Target: SSI family serine proteinase inhibitor from Planosporangium

Target sequence: MTAPSAATLSAARTTLLLTAARGEDGDRVDRTAVLTCAPAGGTHPAASQACGELSSVAGEVAALSEGSGSCILMYDPVTVTLRGWWQGEEKYFRATYSNSCVLHRQTHAVFDF

Starting antibody Fv, with the heavy (HC) and light (LC) variable domains each numbered sequentially: VH: QVQLQESGPGLVAPSQSLSITCTVSGFSLTSYSVNWVRQPPGKGLEWLGMIKKDGSTSYNSALKSRLSISKDNSKSQVFLKMNSLHTDDTARYYCARNNPDFILYWGQGTTLTVSS VL: DIVLTQSPASLSASVGETVTITCRASGNVVYLVAWYQQKQGKSPQLLVYYAQVLADGVPSRFSGSGSGTQYSLKINSLQPDDFGSYYCQHYYRGLATFGGGTKLEIK

Backbone model:
């Protein structure tokens, strides 16, 4: 089958849409980024670092190791999503963190945009 | 390779019901959602609804009272049913696989003419 | 319910020109915008997803941009094969909608 004029998607692609929203319900998105990997790119300001961190966990954000440092125990929630493809496999992640400090400690550069 | 193919009756009288079948190959209906989209002659695309991988459905609110989407995972078939047809329902009807935030694969479409 | 208003509805241009088609959403659609090309008598084909990412095999003269409620498809250096209709689409939480379309005719 050849369809050179037809759009396709690479089986090995990594393309992710990342969002962050204030609050718990995720409807008020105020930050977004497109992240591509291999090669790193998109609109993510730290694409290479984010790709490397996700590679260490095969694209599973929940598997990232918690960073060091302490956060003030203030409830100012942020809800994040990651959706798209990691090396051709569909991925979806959604979580609410108690504040942006906790978000950064748990997800490192992935949601720093 | 992913393929979707629609089959339907071609010509139906007003007030009757439409049934169109989408037969898919190259993927499992338990892994991907399928949309129905129509296009009246010379007009734009109109989304009708979708059936998700878990079997739940959503519909265009303007047409929801007349539409039903179902599937048979084991036969790799998705079904569109529409009641109370009008001549305005004359269109090319497509099924298309969702990926998951946009459509990538489209069937060739099947033409329905609603005429007495 | 999100409504997509696409402009212009039709457009004539010469080979080699650059054109821009716009898609305005009734609410913030957060880069969840796709663009499709439909040639006469054919099924639609994906050009762009996530507002700016080209599908594989789409020439680099196509580009998508935008944020919030305003999105655009730009076609640089039009080729004869580019004429046809173009649609934007938004999908969110199991609901999709299409813009009204833009018919691109070559002079």
């Amino acid at each position: 089958m050849t369809a050179p004029s037809a759009a396709t998607l690479s089986a090995a692609r990594t393309t992710l849409l990342l969002t962050a929203a204030r609050g718990e319900d995720g409807d008020r998105v105020d930050r977004t980024a497109v992240l591509t990997c291999a090669p790193a790119g998109g609109t993510h300001p730290a694409a290479s670092q984010a790709c490397g961190e996700l590679s260490s966990v095969a694209g599973e954000v929940a598997a990232l190791s918690e960073g060091s440092g302490s956060c003030i125990l203030m409830y100012d929630p942020v809800t994040v999503t990651l959706r798209g493809w990691w090396q051709g496999e569909e991925k979806y992640f959604r979580a609410t963190y108690s504040n942006s400090c906790v978000l950064h400690r748990q997800t490192h550069a992935v949601f720093d945009f | 390779q992913v393929q979707l193919q629609e089959s339907g009756p071609g010509l139906v009288a007003p007030s009757q019901s439409l049934s169109i079948t989408c037969t898919v190959s190259g993927f499992s209906l338990t892994s991907y959602s399928v949309n129905w989209v129509r296009q009246p002659p010379g007009k734009g695309l109109e989304w009708l609804g979708m059936i998700k991988k878990d079997g739940s459905t959503s519909y265009n609110s303007a047409l929801k009272s007349r539409l039903s989407i179902s599937k048979d995972n084991s036969k790799s078939q998705v079904f569109l049913k529409m009641n109370s047809l009008h001549t305005d329902d004359t269109a090319r009807y497509y099924c298309a696989r969702n990926n998951p935030d946009f459509i990538l694969y489209w069937g060739q479409g099947t033409t329905l003419t609603v005429s007495s | 319910d999100i409504v997509l208003t696409q402009s212009p509805a039709s457009l004539s241009a010469s080979v080699g020109e650059t054109v821009t088609i716009t898609c305005r959403a009734s609410g913030n659609v957060v880069y969840l915008v796709a663009w499709y090309q439909q040639k006469q008598g054919k099924s639609p084909q994906l050009l762009v997803y996530y507002a700016q990412v080209l599908a594989d095999g789409v020439p680099s003269r196509f580009s998508g941009s935008g944020s919030g409620t305003q999105y655009s498809l730009k076609i640089n250096s039009l080729q004869p094969d580019d004429f046809g209709s173009y649609y934007c689409q938004h999908y969110y939480r199991g609901l999709a909608t299409f813009g009204g379309g833009t018919k691109l005719e070559i002079k």

Every structure and binding outcome here came from prediction, not from measurement.

## Candidate 1: LC D56A

LC D56, in CDR-L2, lay against target T8 and L9 and hydrogen-bonded to the backbones of T8 and S10. Alanine was disfavored by the calculation, and the starting design remained the template.

LC A56 only grazed target L9 and S10, and the pose shifted. Despite new contacts elsewhere, HC D101 lost its salt bridge to target R83, and HC F102 and LC Y49 left target L9. The aspartate probably helped hold the whole Fv in register.

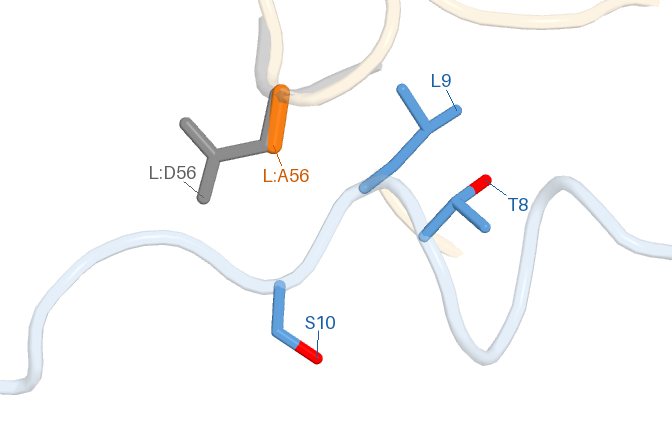
LC D56A by target T8, L9 and S10, with the old binder laid onto the new pose, the old side chain gray, the new one orange and target residues blue. The close-ups each come from a single predicted structure, whose polar contacts are dashed; the description keeps to bonds found in a majority of the models.

## Candidate 2: LC N28S

LC N28, in CDR-L1, brushed target V29. With serine, the modelled interaction was essentially unchanged, and the template stayed. LC S28 made no lasting contact, but there had apparently been little to lose.

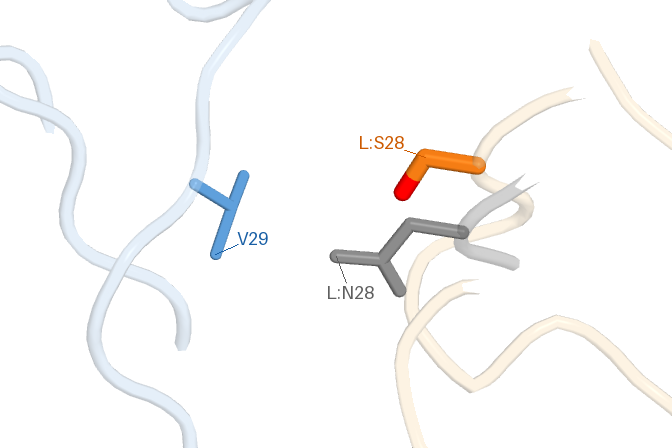
LC N28S near target V29.

## Candidate 3: LC L32E

LC L32, in CDR-L1, rested on L17 in a target strand. Glutamate was predicted to destabilize the complex and was dropped. No reliable pose emerged, so its contacts could not be read. Burying a charge against leucine, in place of a hydrophobic contact, would plausibly be costly.

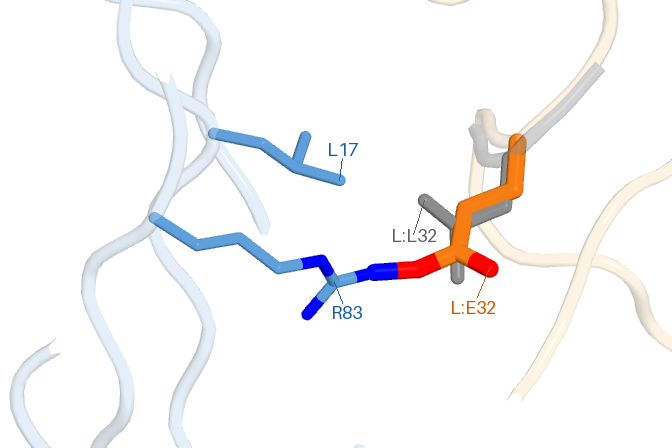
LC L32E with target L17 and R83.

## Candidate 4: HC P100M

HC P100, in CDR-H3, sat against target W85. Methionine gave a predicted gain, and this candidate became the template. HC M100 kept the W85 contact and also reached target G84. Its longer, flexible, nonpolar side chain probably covered more of this loop than the proline ring could.

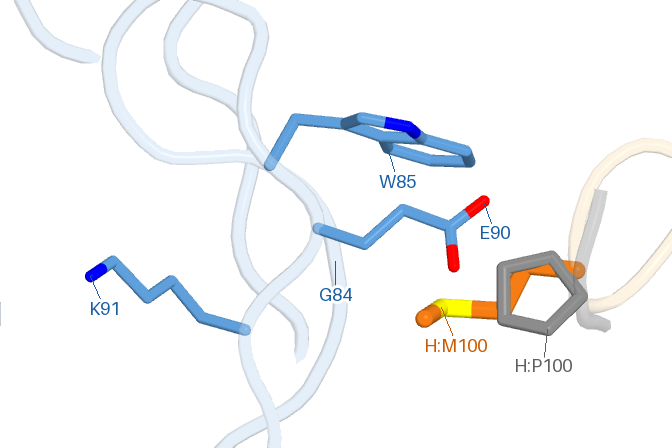
HC P100M with target G84, W85, E90 and K91.

## Candidate 5: HC N99D

HC N99, also in CDR-H3, made only glancing contact with target L9, R13 and W85. The aspartate version was more likely to bind, by the model, and was carried forward. HC D99 merely skimmed W85 and formed no salt bridge, so the contacts did not explain the gain.

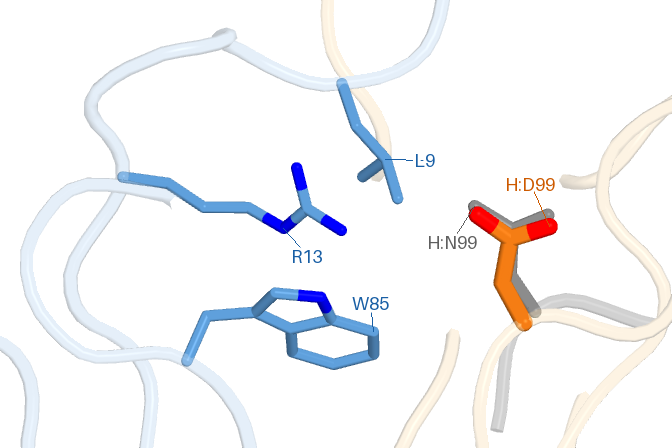
HC N99D near target L9, R13 and W85.

## Candidate 6: HC D101E

HC D101, in CDR-H3, formed a salt bridge with target R83. The modelled interaction got weaker with glutamate, and the template kept aspartate.

The salt bridge survived and LC Y49 picked up target W85, but HC M100 lost target G84. Accommodating an extra methylene may have nudged the loop out of its best fit. The same charge was not enough.

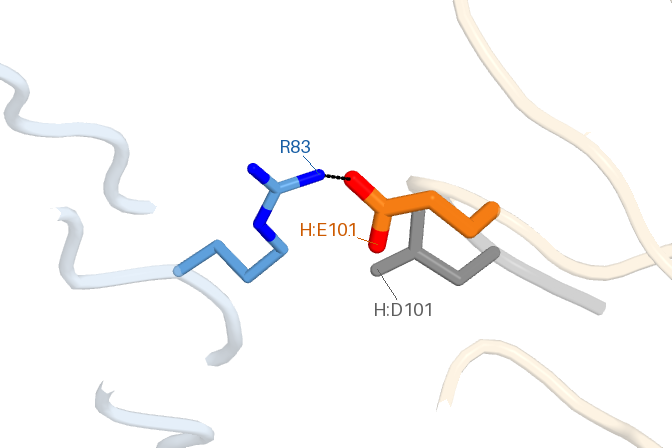
HC D101E with target R83.

## Candidate 7: HC D101S

The same aspartate, the partner of target R83, was replaced by serine. The predicted loss was large, and the substitution was discarded. The model could not place the binder with confidence. Since a short neutral residue fared worse than a longer acid, the position seemed to need negative charge first and a suitable length second.

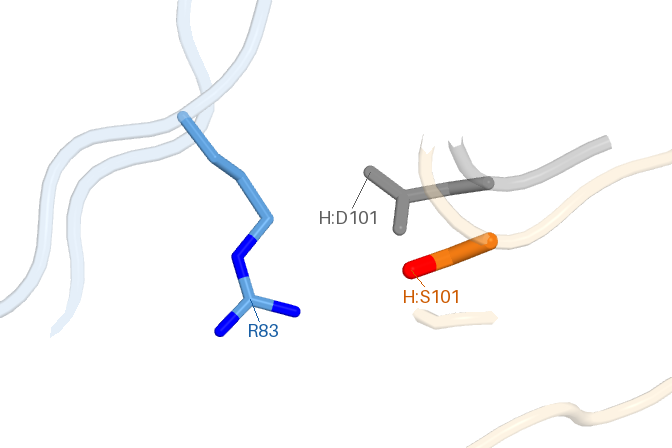
HC D101S with target R83.

## Candidate 8: LC Y50H

LC Y50, in CDR-L2, lay against target L17 and W85. Histidine was strongly disfavored by the calculation, leaving the template as it was. No dependable pose was found. The smaller, more polar ring was probably a poor replacement for tyrosine's broad face against these hydrophobic side chains.

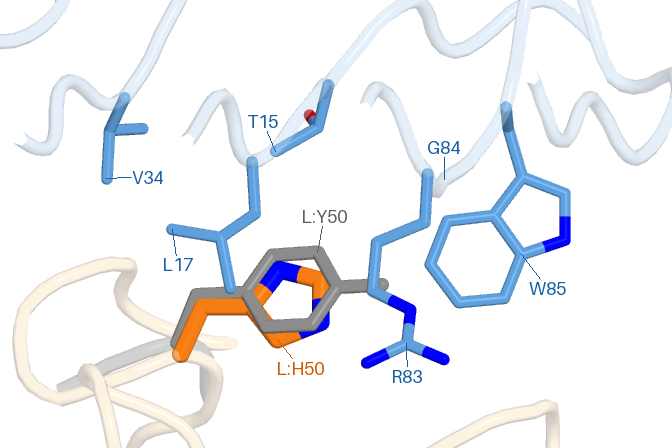
LC Y50H with target T15, L17, V34, R83, G84 and W85.

## Candidate 9: LC V30A

LC V30, in CDR-L1, was in contact with target V29. Alanine was predicted to stabilize the complex and entered the template.

LC A30 touched target L17, V29 and T32 only lightly, but nearby LC N28 gained a hydrogen bond to the backbone of target V29. Removing the branched side chain may have let the loop settle into a better position.

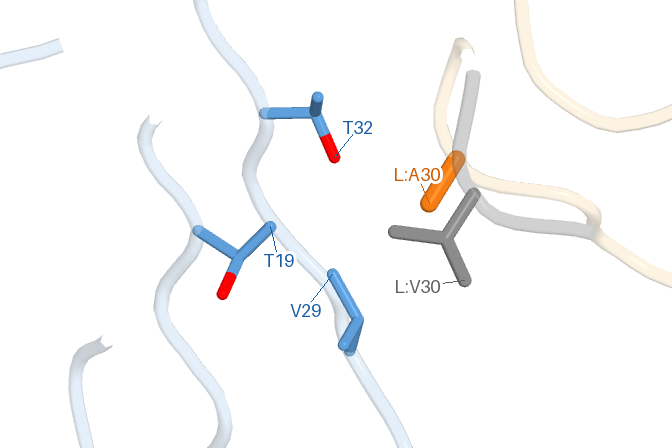
LC V30A with target T19, V29 and T32.

## Candidate 10: LC A96G

LC A96, in CDR-L3, had no persistent contact with the target. Glycine brought neither a predicted gain nor a loss and was not kept. It made no contact either, and a contact between LC Q45 and target A6 disappeared without evident cost.

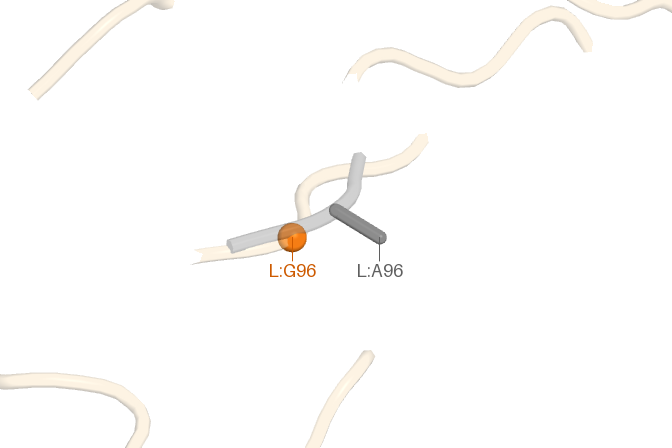
LC A96G, with no target residue close enough to be drawn.

## Candidate 11: LC Y31M

LC Y31, in CDR-L1, spread across target L17, T32, A33, V34 and T43. With methionine, the modelled interaction got stronger, and this became the template.

LC M31 retained only T32. Elsewhere, target R13 gained a hydrogen bond from LC Y49 and a salt bridge from LC D56. The slimmer side chain may have allowed the Fv to seat differently; the tyrosine's wider footprint had not meant a better predicted fit.

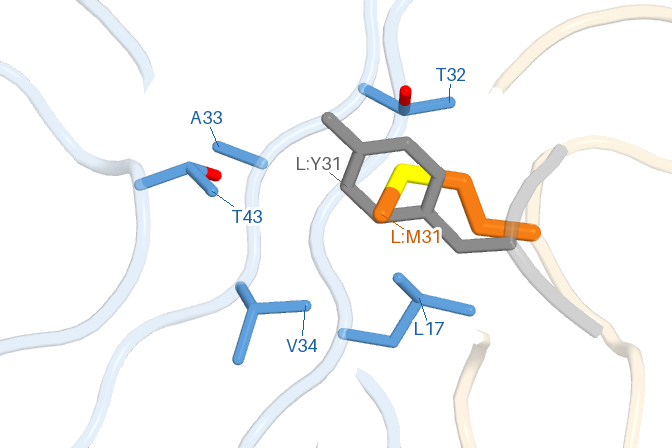
LC Y31M with target L17, T32, A33, V34 and T43.

## Candidate 12: HC M100D

In the template, HC M100 lay along target G84, W85 and E90. Aspartate made the design much less likely to bind, by the model, so methionine stayed.

HC D100 still touched W85 but put its negative charge close to target E90. Repulsion and lost nonpolar coverage probably outweighed a new contact between LC Y50 and target T15. Both fitted the order seen here: methionine, then proline, then aspartate.

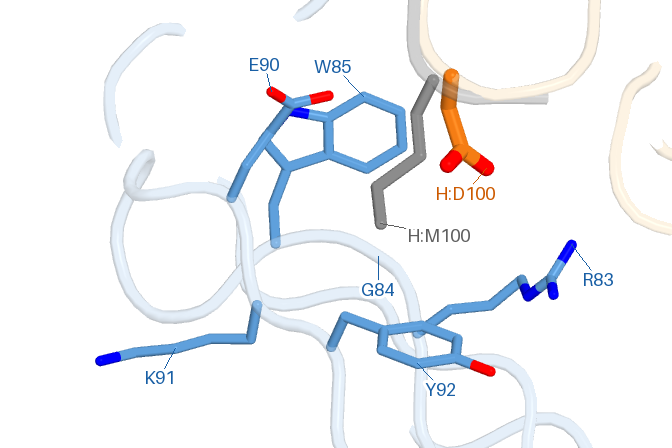
HC M100D with target R83, G84, W85, E90, K91 and Y92.

## Candidate 13: LC R93K

LC R93, in CDR-L3, sat near the like charge of target R94. Lysine left the predicted binding about level and was not adopted. LC K93 formed a salt bridge with target D27, while LC Y49 and D56 lost their bonds to target R13. These changes may have offset each other.

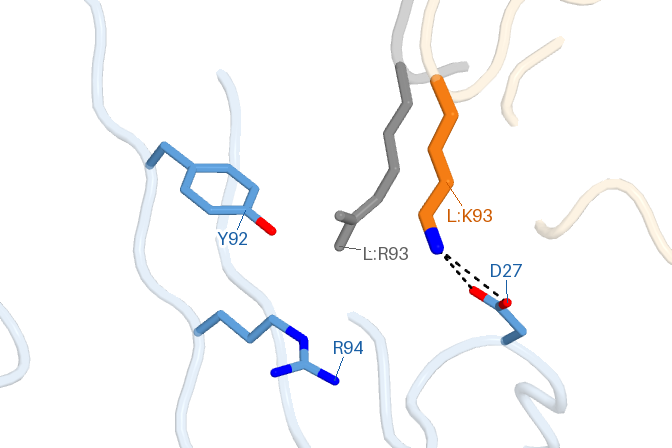
LC R93K with target D27, Y92 and R94.

## Candidate 14: HC K52Q

HC K52, in CDR-H2, did not engage the target. The calculation was indifferent to glutamine, and the template stood. HC Q52 also stayed clear. The salt bridge from LC D56 to target R13 vanished without a predicted penalty, suggesting that it contributed little by itself.

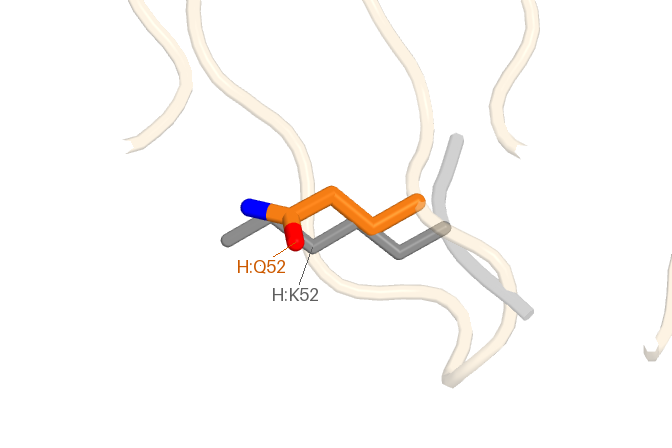
HC K52Q, with no target residue close enough to be drawn.

## Candidate 15: LC A96G

This substitution was tried again, now on the template containing LC M31, where LC A96 still had no lasting target contact. Once more the modelled interaction hardly moved, and alanine was retained. Glycine likewise remained out of contact, consistent with a position outside the interface.

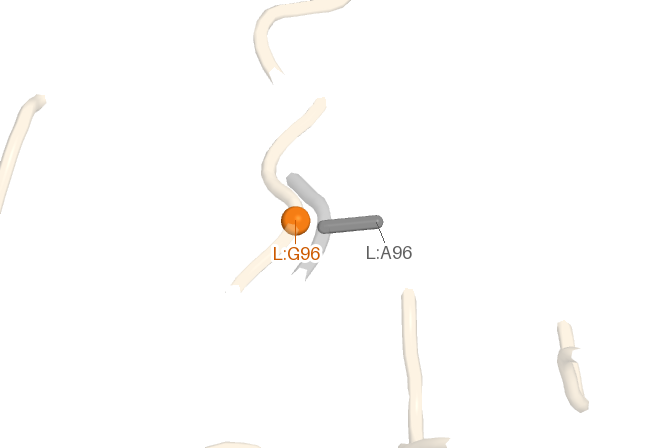
LC A96G on the later template, with no target residue close enough to be drawn.

## Final design

The best design was candidate 11, carrying HC N99D/P100M and LC V30A/Y31M. It had a confidently modelled interface and was far more likely to bind, by the model, than the starting Fv.

Final sequence: VH: QVQLQESGPGLVAPSQSLSITCTVSGFSLTSYSVNWVRQPPGKGLEWLGMIKKDGSTSYNSALKSRLSISKDNSKSQVFLKMNSLHTDDTARYYCARNDMDFILYWGQGTTLTVSS VL: DIVLTQSPASLSASVGETVTITCRASGNVAMLVAWYQQKQGKSPQLLVYYAQVLADGVPSRFSGSGSGTQYSLKINSLQPDDFGSYYCQHYYRGLATFGGGTKLEIK

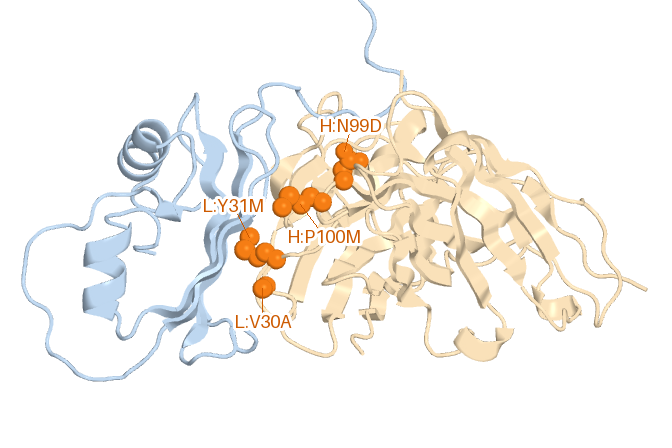
The whole final complex, with the target pale blue, the binder pale orange and side chains that differ from the start as orange spheres.

## What the predictions favor

In CDR-H3, the predictions favor aspartate at HC 101, paired with target R83, and a long nonpolar side chain at HC 100, along target G84, W85 and E90. They also prefer aspartate to asparagine at HC 99, for reasons the contacts leave open.

On the light chain, they favor tyrosine at LC 50 against target L17 and W85, leucine at LC 32 against L17, and aspartate at LC 56 to hold the target's T8 to S10 loop. Less bulk suits CDR-L1, with alanine at LC 30 by target V29 and methionine at LC 31 on target T32. HC F102, HC L104 and LC Y49 cover target L9, and LC Q52 and V53 meet target V34 and T15, though none of these positions was varied.

The calculations argue against an acid at HC 100 or LC 32, a longer or uncharged residue at HC 101, histidine at LC 50 and alanine at LC 56. The substitutions tried at HC 52 and LC 28, 93 and 96 made little predicted difference, even when one added a salt bridge.